Side-chain swaps in a minibinder against an actinomycete polyketide cyclase family protein

The target is a polyketide cyclase / dehydrase and lipid transport protein from unclassified Actinomycetes, or possibly one domain of it.

Target sequence: MPTRRSHVIVKGAPDEVWGLIRDPLGWNPWFPEMGESSMEGDLRTITLPSGLSIVEQITTVDDELRRFQYRIVENFVIKDHLSTIDVFDLGDGTSLVSYSLEIQPDAMAIMLGYVTGQALLHLREIFEGE

Starting binder sequence: PKKLTEEEKEKKIKKLEKIVYKIQDKLYKEAVKILEKNGIDAGGYDNYDKATDDQQKAFKKVFEVDFNVYEAAETAYEEIQQ

Predicted starting complex, target first:
Amino acid sequence: MPTRRSHVIVKGAPDEVWGLIRDPLGWNPWFPEMGESSMEGDLRTITLPSGLSIVEQITTVDDELRRFQYRIVENFVIKDHLSTIDVFDLGDGTSLVSYSLEIQPDAMAIMLGYVTGQALLHLREIFEGE
Amino acid sequence: PKKLTEEEKEKKIKKLEKIVYKIQDKLYKEAVKILEKNGIDAGGYDNYDKATDDQQKAFKKVFEVDFNVYEAAETAYEEIQQ
Repeated sequence: MPTRRSHVIVKGAPDEVWGLIRDPLGWNPWFPEMGESSMEGDLRTITLPSGLSIVEQITTVDDELRRFQYRIVENFVIKDHLSTIDVFDLGDGTSLVSYSLEIQPDAMAIMLGYVTGQALLHLREIFEGE
Repeated sequence: PKKLTEEEKEKKIKKLEKIVYKIQDKLYKEAVKILEKNGIDAGGYDNYDKATDDQQKAFKKVFEVDFNVYEAAETAYEEIQQ
């Protein structure tokens, strides 16, 4: 199960960028495909326009590492998944953001790779308009 | 229409699983060919932010097909469970 990964350099300090990522219900400004979402405990539910739900378990929110991890709870198609977002301090007021995933079946990896890559481009745009 | 027994649901779900697996396997292989023909490494996305407009369009097209299959599969599964 190979890793799929996207990354961007963002013109924002690490704590500013992390502030957007660390809140699981605050992703819509940079990840609009999240649509309507809610939390119960550590579970984030995303409701797709079709009415289908995707349930995700938020497994890591580490403010020291600036690491966010979550797993899609197994459903009919998706059998295994882990996504990881890391925010790294580049030391000059900018950040490197890495977004990686592992998923089964492999056919789903291209779909999620596109969505997560697009989300990083949107995240970068937020900090470019300043 | 009459509600399905648990045994009937299980049989339908197993048939659906086989159909979805075959469709997704075929689409994955075609997606890899499309992405590689357009100069996109299907094994990784490290330079996605530098992709050309044509590469981005190819990737988006693959995404749309995969997502439609995902939604159709999950919808069919939910209908069986009703």

All structures and binding effects described here come from computation rather than measurement.

Round 1 applies p.Asp49Tyr, p.Lys60Val and p.Asp66Trp to the starting binder, and the result is expected to be a weaker binder. Loop position 49 trades a salt bridge with target Arg124 for contacts with target His7 and Leu121. In the second helix, Val60 nearly loses touch with target Tyr114, while Trp66 adds target Ala107. The losses may outweigh the gains, but no single swap can be blamed.

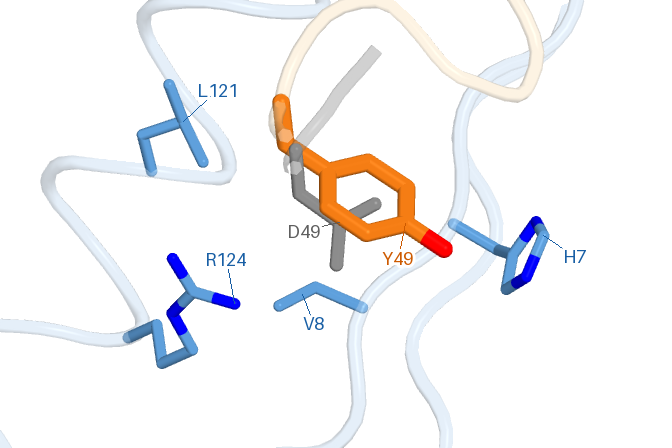
The p.Asp49Tyr swap, with the old side chain in gray, the new one in orange, and target His7, Val8, Leu121 and Arg124 in blue. Throughout, dashed lines are the polar contacts of just the one model drawn; some don't hold up in repeat predictions, and the text doesn't count them.

Round 2 tests p.Asp46Glu, which leaves predicted binding about the same. In the binder's strand, the longer side chain forms a salt bridge with target Arg4, and its backbone pairs with target Arg5, which aspartate only grazed. These contacts bring no evident benefit, and the starting design remains the running best.

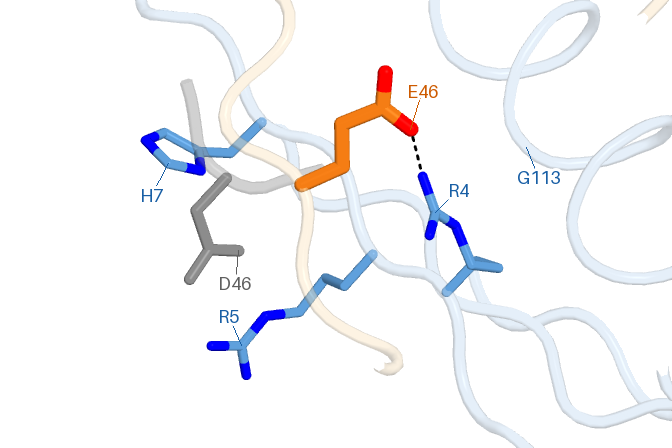
The p.Asp46Glu swap with target Arg4, Arg5 and His7.

In round 3, p.Tyr48Met and p.Phe59Lys together are predicted to stabilize the complex. Tyrosine at loop position 48 rested against target Gly117 and Leu121. Methionine keeps those helix contacts, adds target Leu120, and reaches the target strand from Ser6 to Val8, with a backbone hydrogen bond to His7. Position 59 still meets target Tyr114. The flexible methionine may let the loop settle along the strand, although its effect is not isolated. Both swaps are carried forward.

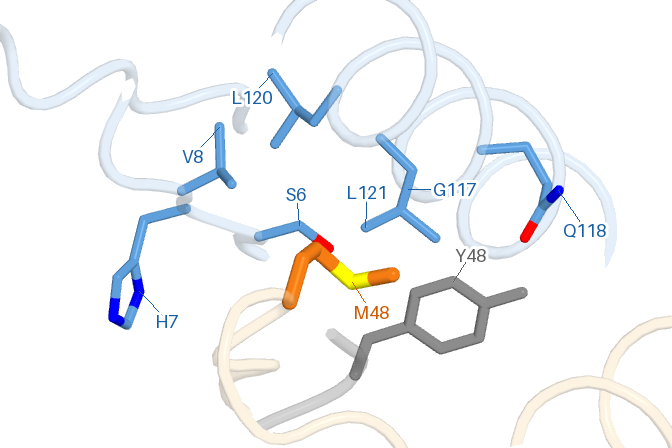
The p.Tyr48Met swap with target Ser6, His7, Val8, Gly117, Leu120 and Leu121.

Round 4 introduces p.Glu71Ala, with essentially no change in predicted stability. Glutamate in the second helix hydrogen-bonded to target Ser50 and lay against Leu52, whereas alanine only brushes the latter. Those contacts appear dispensable, but the swap is not kept.

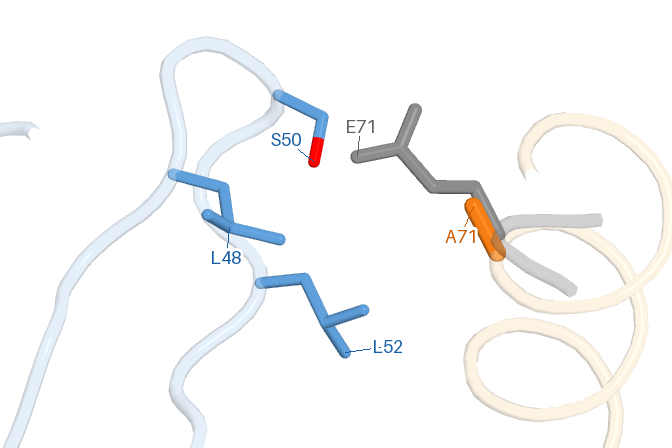
The p.Glu71Ala swap with target Leu48, Ser50 and Leu52.

Round 5 makes p.Leu35Tyr, and this variant is expected to be a stronger binder. Leucine in the first helix touched only target Ile110, while tyrosine also reaches target Arg4. The larger ring plausibly helps by spanning the target's helix and strand, since an aromatic face can lie against both aliphatic and arginine side chains. The variant becomes the running best.

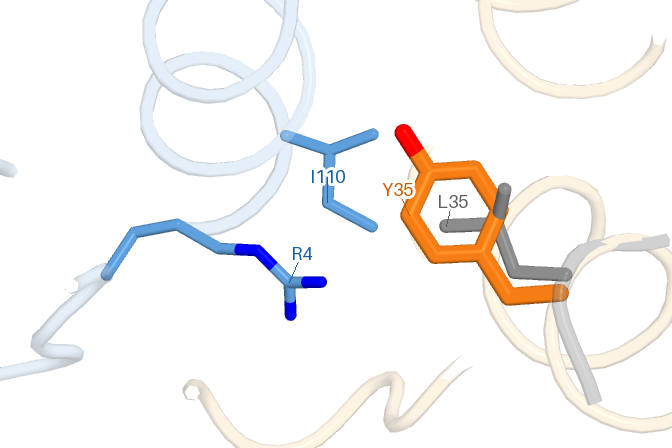
The p.Leu35Tyr swap with target Arg4 and Ile110.

Round 6 pairs p.Ile40Leu with p.Tyr70Phe, and predicted binding holds level. Loop position 40 loses a marginal contact with target Arg4. In the second helix, Phe70 gives up the hydrogen bond to target Asn75 but retains target Val77, Ile78, Met108 and Met111 and adds Ile54. This suggests that the ring matters more than the hydroxyl on this hydrophobic patch. Neither swap is retained.

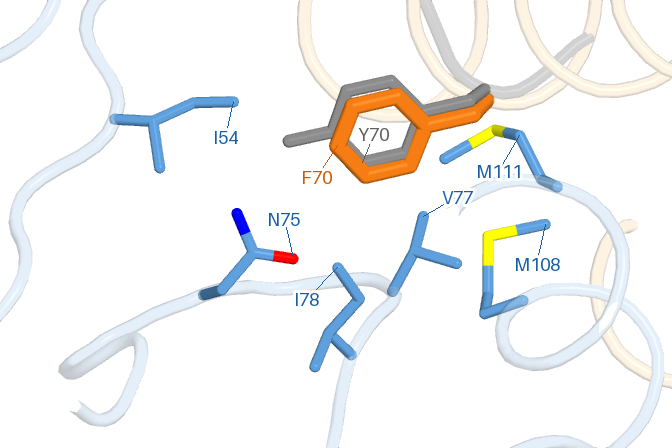
The p.Tyr70Phe swap with target Ile54, Asn75, Val77, Ile78, Met108 and Met111.

Round 7 combines p.Ala31Leu, p.Tyr70Trp and p.Ala73Arg, a set predicted to destabilize the complex. Trp70 shifts toward target Leu48, Leu52 and Ile54 and loses Asn75 and Ile78. Leu31 touches target Ile110 as alanine did, and Arg73 leans on target Val77. The indole may be too bulky for the tyrosine's site, though the other swaps could contribute. All three are dropped.

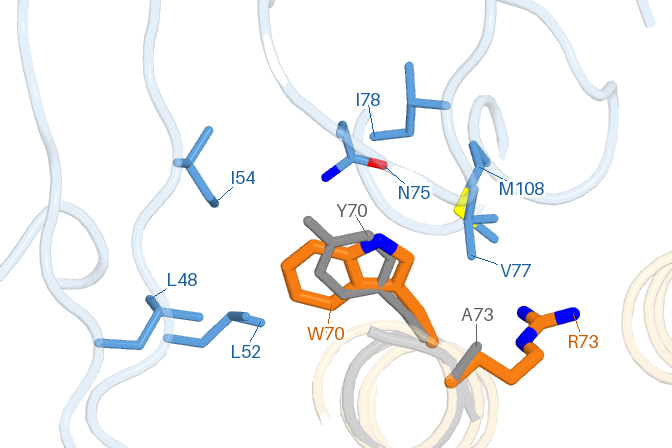
The p.Tyr70Trp and p.Ala73Arg swaps with target Leu48, Leu52, Ile54, Asn75, Val77 and Ile78.

With p.Val32Leu, p.Tyr45Glu and p.Asp66Leu, the round 8 variant is expected to be a stronger binder. In the binder's strand, Glu45 preserves the tyrosine's contacts with target Arg5 and His7 and adds a salt bridge to that arginine. Leu66 replaces a charge beside target Met111 with a nonpolar group that also reaches target Ile110, which Leu32 only skims. Better charge pairing and hydrophobic matching are both plausible causes. All three swaps enter the running best.

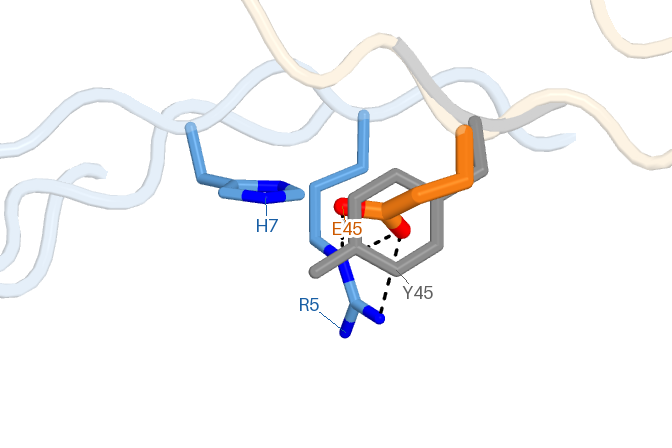
The p.Tyr45Glu swap with target Arg5 and His7.

Round 9 brings p.Met48His, p.Leu66Val and p.Tyr70His, which are predicted to destabilize the complex severely. His48 hydrogen-bonds to target Ser6 but loses Val8 and the backbone bond to His7. Val66 exchanges target Ile110 for Ala107, and the smaller, more polar ring of His70 loses target Asn75 and Met111. Disturbing the strand pairing and the hydrophobic patch at once may explain the size of the drop. The running best stands.

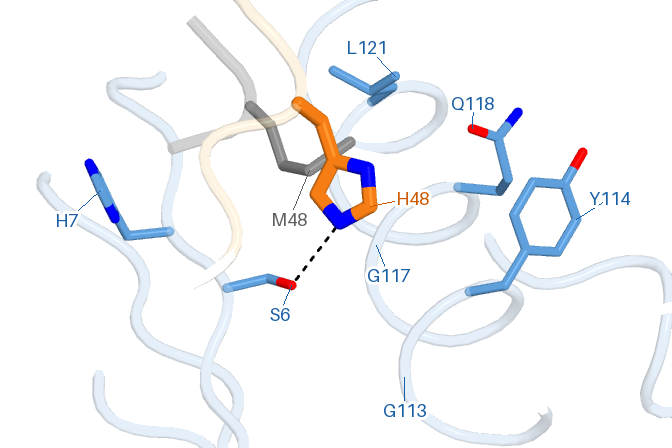
The p.Met48His swap with target Ser6, His7, Gly117 and Leu121.

In round 10, p.Ala31Leu and p.Tyr70Arg yield what is expected to be a weaker binder. Leu31 makes no lasting target contact. Arg70 retains only target Val77 and Met111, and nearby binder Glu74 lets go of target Phe76. A flexible, charged chain probably covers this patch poorly, although p.Ala31Leu, shared with round 7, cannot be cleared. Both are discarded.

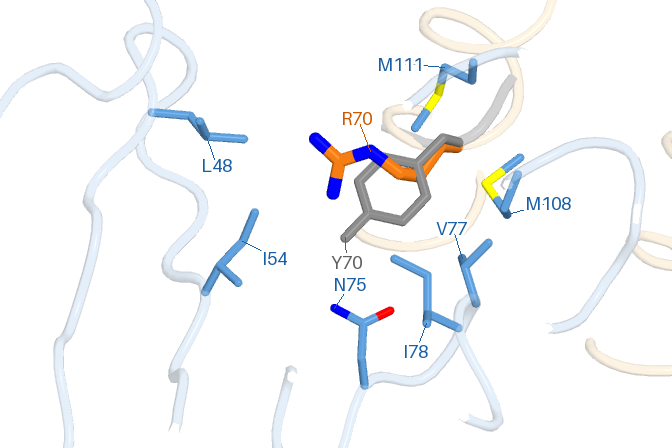
The p.Tyr70Arg swap with target Asn75, Val77, Ile78, Met108 and Met111.

Round 11 tests p.Met48Arg alone, and it is predicted to destabilize the complex. Arginine turns toward the target helix, hydrogen-bonding to Gln118 and the backbone of Gly113 and Tyr114. It abandons target Ser6, His7 and Val8, including the backbone pairing. The new bonds apparently cannot compensate for leaving the strand, so binder Met48 stays.

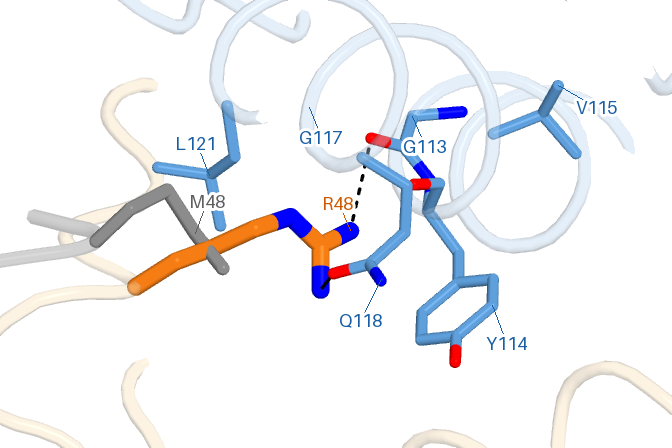
The p.Met48Arg swap, with the old binder laid onto the new pose, beside target Gly113, Tyr114, Gly117, Gln118 and Leu121.

Round 12 combines p.Tyr28Ile, p.Met48Ile and p.Phe63Val, and a weaker binder is expected. Ile28 keeps the tyrosine's partners, but the branched Ile48 loses the backbone bond to target His7, and the smaller Val63 no longer reaches target Val115. Binder Tyr35 also parts from target Arg4 and Ile110. Any of these losses could matter, and the set is not kept.

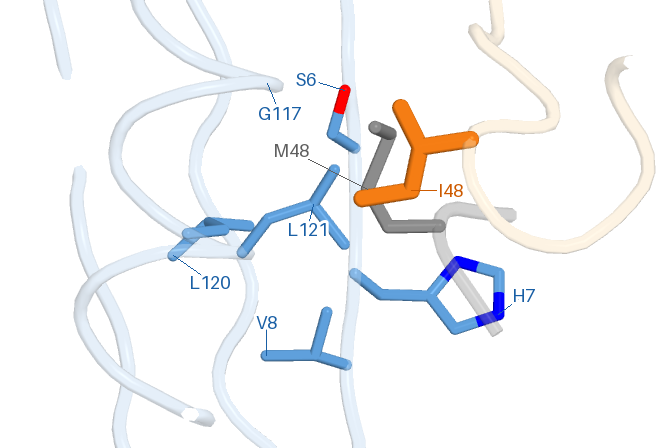
The p.Met48Ile swap with target Ser6, His7, Val8, Gly117 and Leu121.

In round 13, p.Tyr28Phe and p.Met48Glu make no appreciable difference to predicted binding. Phe28 covers the same target residues as tyrosine. Glu48 loses target Val8 but hydrogen-bonds to Ser6 and, unlike histidine, arginine or isoleucine, preserves the backbone bond to target His7. That pairing may therefore matter more than a nonpolar side chain. The running best is unchanged.

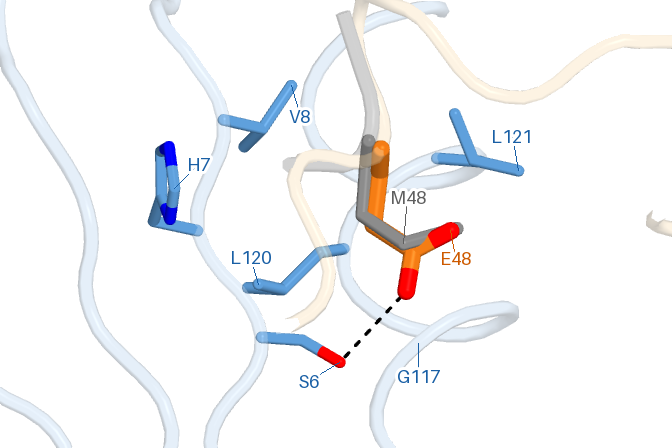
The p.Met48Glu swap with target Ser6, His7, Val8, Gly117 and Leu121.

Round 14 introduces p.Gly44Ser, p.Asn47Gln and p.Ala73Tyr, which together are predicted to destabilize the complex. Each position keeps its previous contacts, so these do not explain the result. Indirect effects are possible, since binder Glu17, Tyr35 and Asp46 lose contacts with target Lys79, Arg4 and Ser6, respectively. The swaps are set aside.

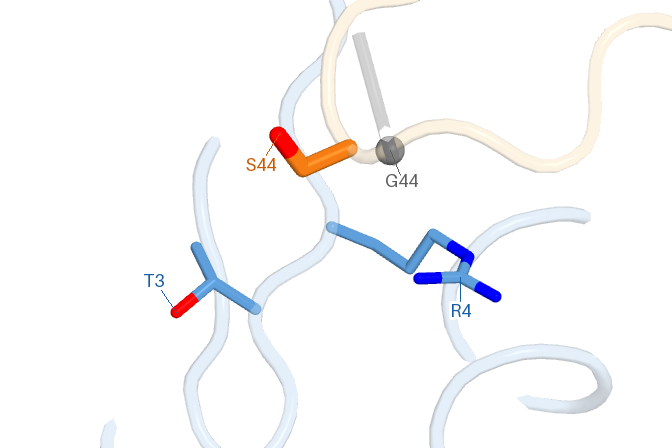
The p.Gly44Ser swap with target Thr3 and Arg4.

Round 15 makes p.Tyr28Lys, and the variant is expected to bind about as well as the running best. From the first helix, lysine lies against target Asp106, Ala107 and Ile110 as tyrosine did, and adds a salt bridge to the aspartate. The cost of desolvating the charges may cancel that gain. Binder Tyr28 is retained.

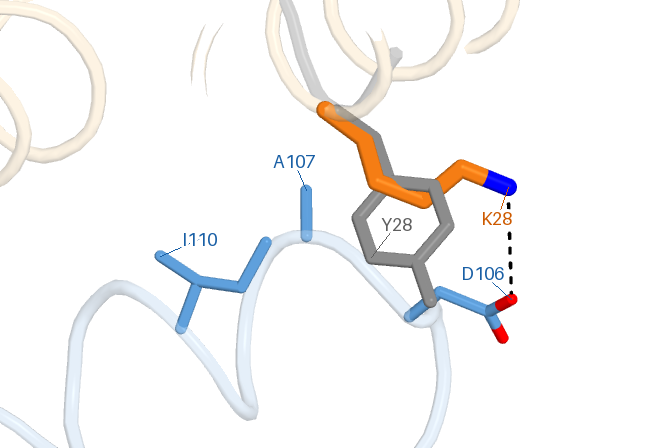
The p.Tyr28Lys swap with target Asp106, Ala107 and Ile110.

Round 16 pairs p.Asp49Asn with p.Gln56Glu, leaving predicted stability much as it was. Asn49 loses the salt bridge to target Arg124 but keeps a hydrogen bond to the backbone of target Ile9, and Glu56 still bonds to target Gln118. The bridge thus seems nonessential here, which cautions against blaming its loss for round 1. Neither swap is adopted.

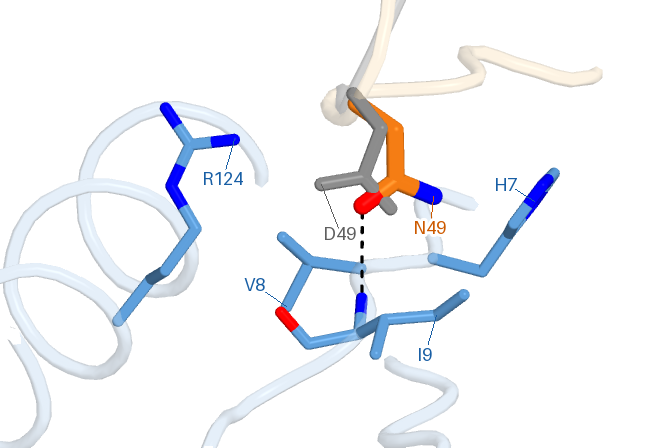
The p.Asp49Asn swap with target Val8, Ile9 and Arg124.

Round 17 tests p.Glu74Asn, which is predicted neither to stabilize nor to destabilize the complex appreciably. The shorter side chain in the second helix keeps target Leu52 but loses its packing against target Phe76 and Val77 and its hydrogen bonds to their backbone. The contacts do not explain why this costs so little. The running best keeps Glu74.

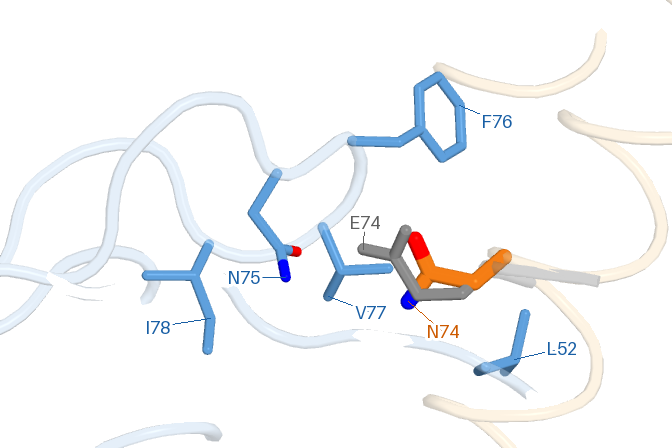
The p.Glu74Asn swap with target Leu52, Phe76 and Val77.

The best design overall is the round 8 variant, which is expected to be a much stronger binder than the start and has a confidently predicted interface. It carries p.Val32Leu, p.Leu35Tyr, p.Tyr45Glu, p.Tyr48Met, p.Phe59Lys and p.Asp66Leu.

Final binder sequence: PKKLTEEEKEKKIKKLEKIVYKIQDKLYKEALKIYEKNGIDAGGEDNMDKATDDQQKAKKKVFEVLFNVYEAAETAYEEIQQ

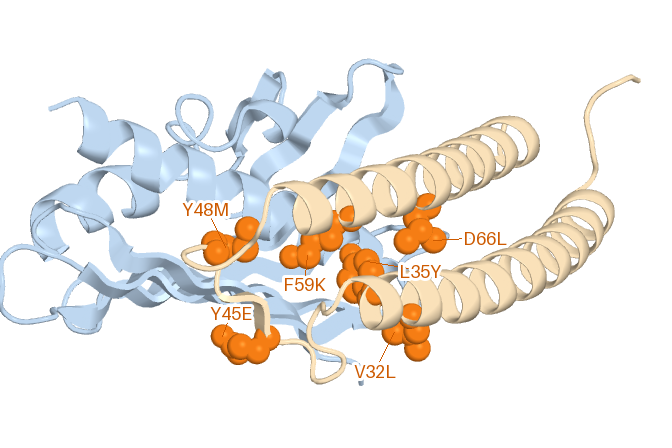
The whole final complex, with the target in pale blue, the binder in pale orange and the side chains that differ from the start as orange spheres.

The predictions favor a binder that pairs with the target strand from Arg4 to Ile9 while covering the neighboring hydrophobic surface. Along that strand, binder position 48 does best with a side chain compatible with the backbone bond to target His7, such as methionine or glutamate. Glutamate at binder position 45 complements target Arg5, though its benefit is seen only in combination. Tyrosine at binder position 35, spanning target Arg4 and Ile110, is the only gain traced to a single swap.

On the hydrophobic surface around target Val77, Ile78, Met111 and Tyr114, the favored binders carry phenylalanine at position 63, leucine at 66 and tyrosine or phenylalanine at 70. Binder positions 28, 49, 56, 71 and 74 tolerate at least some change, and an extra salt bridge does not by itself ensure better predicted binding. The predictions argue against arginine at binder position 48. With less certainty, because these swaps come in groups, they also disfavor tyrosine, histidine or isoleucine at 48, valine at 63 or 66, and tryptophan, histidine or arginine at 70.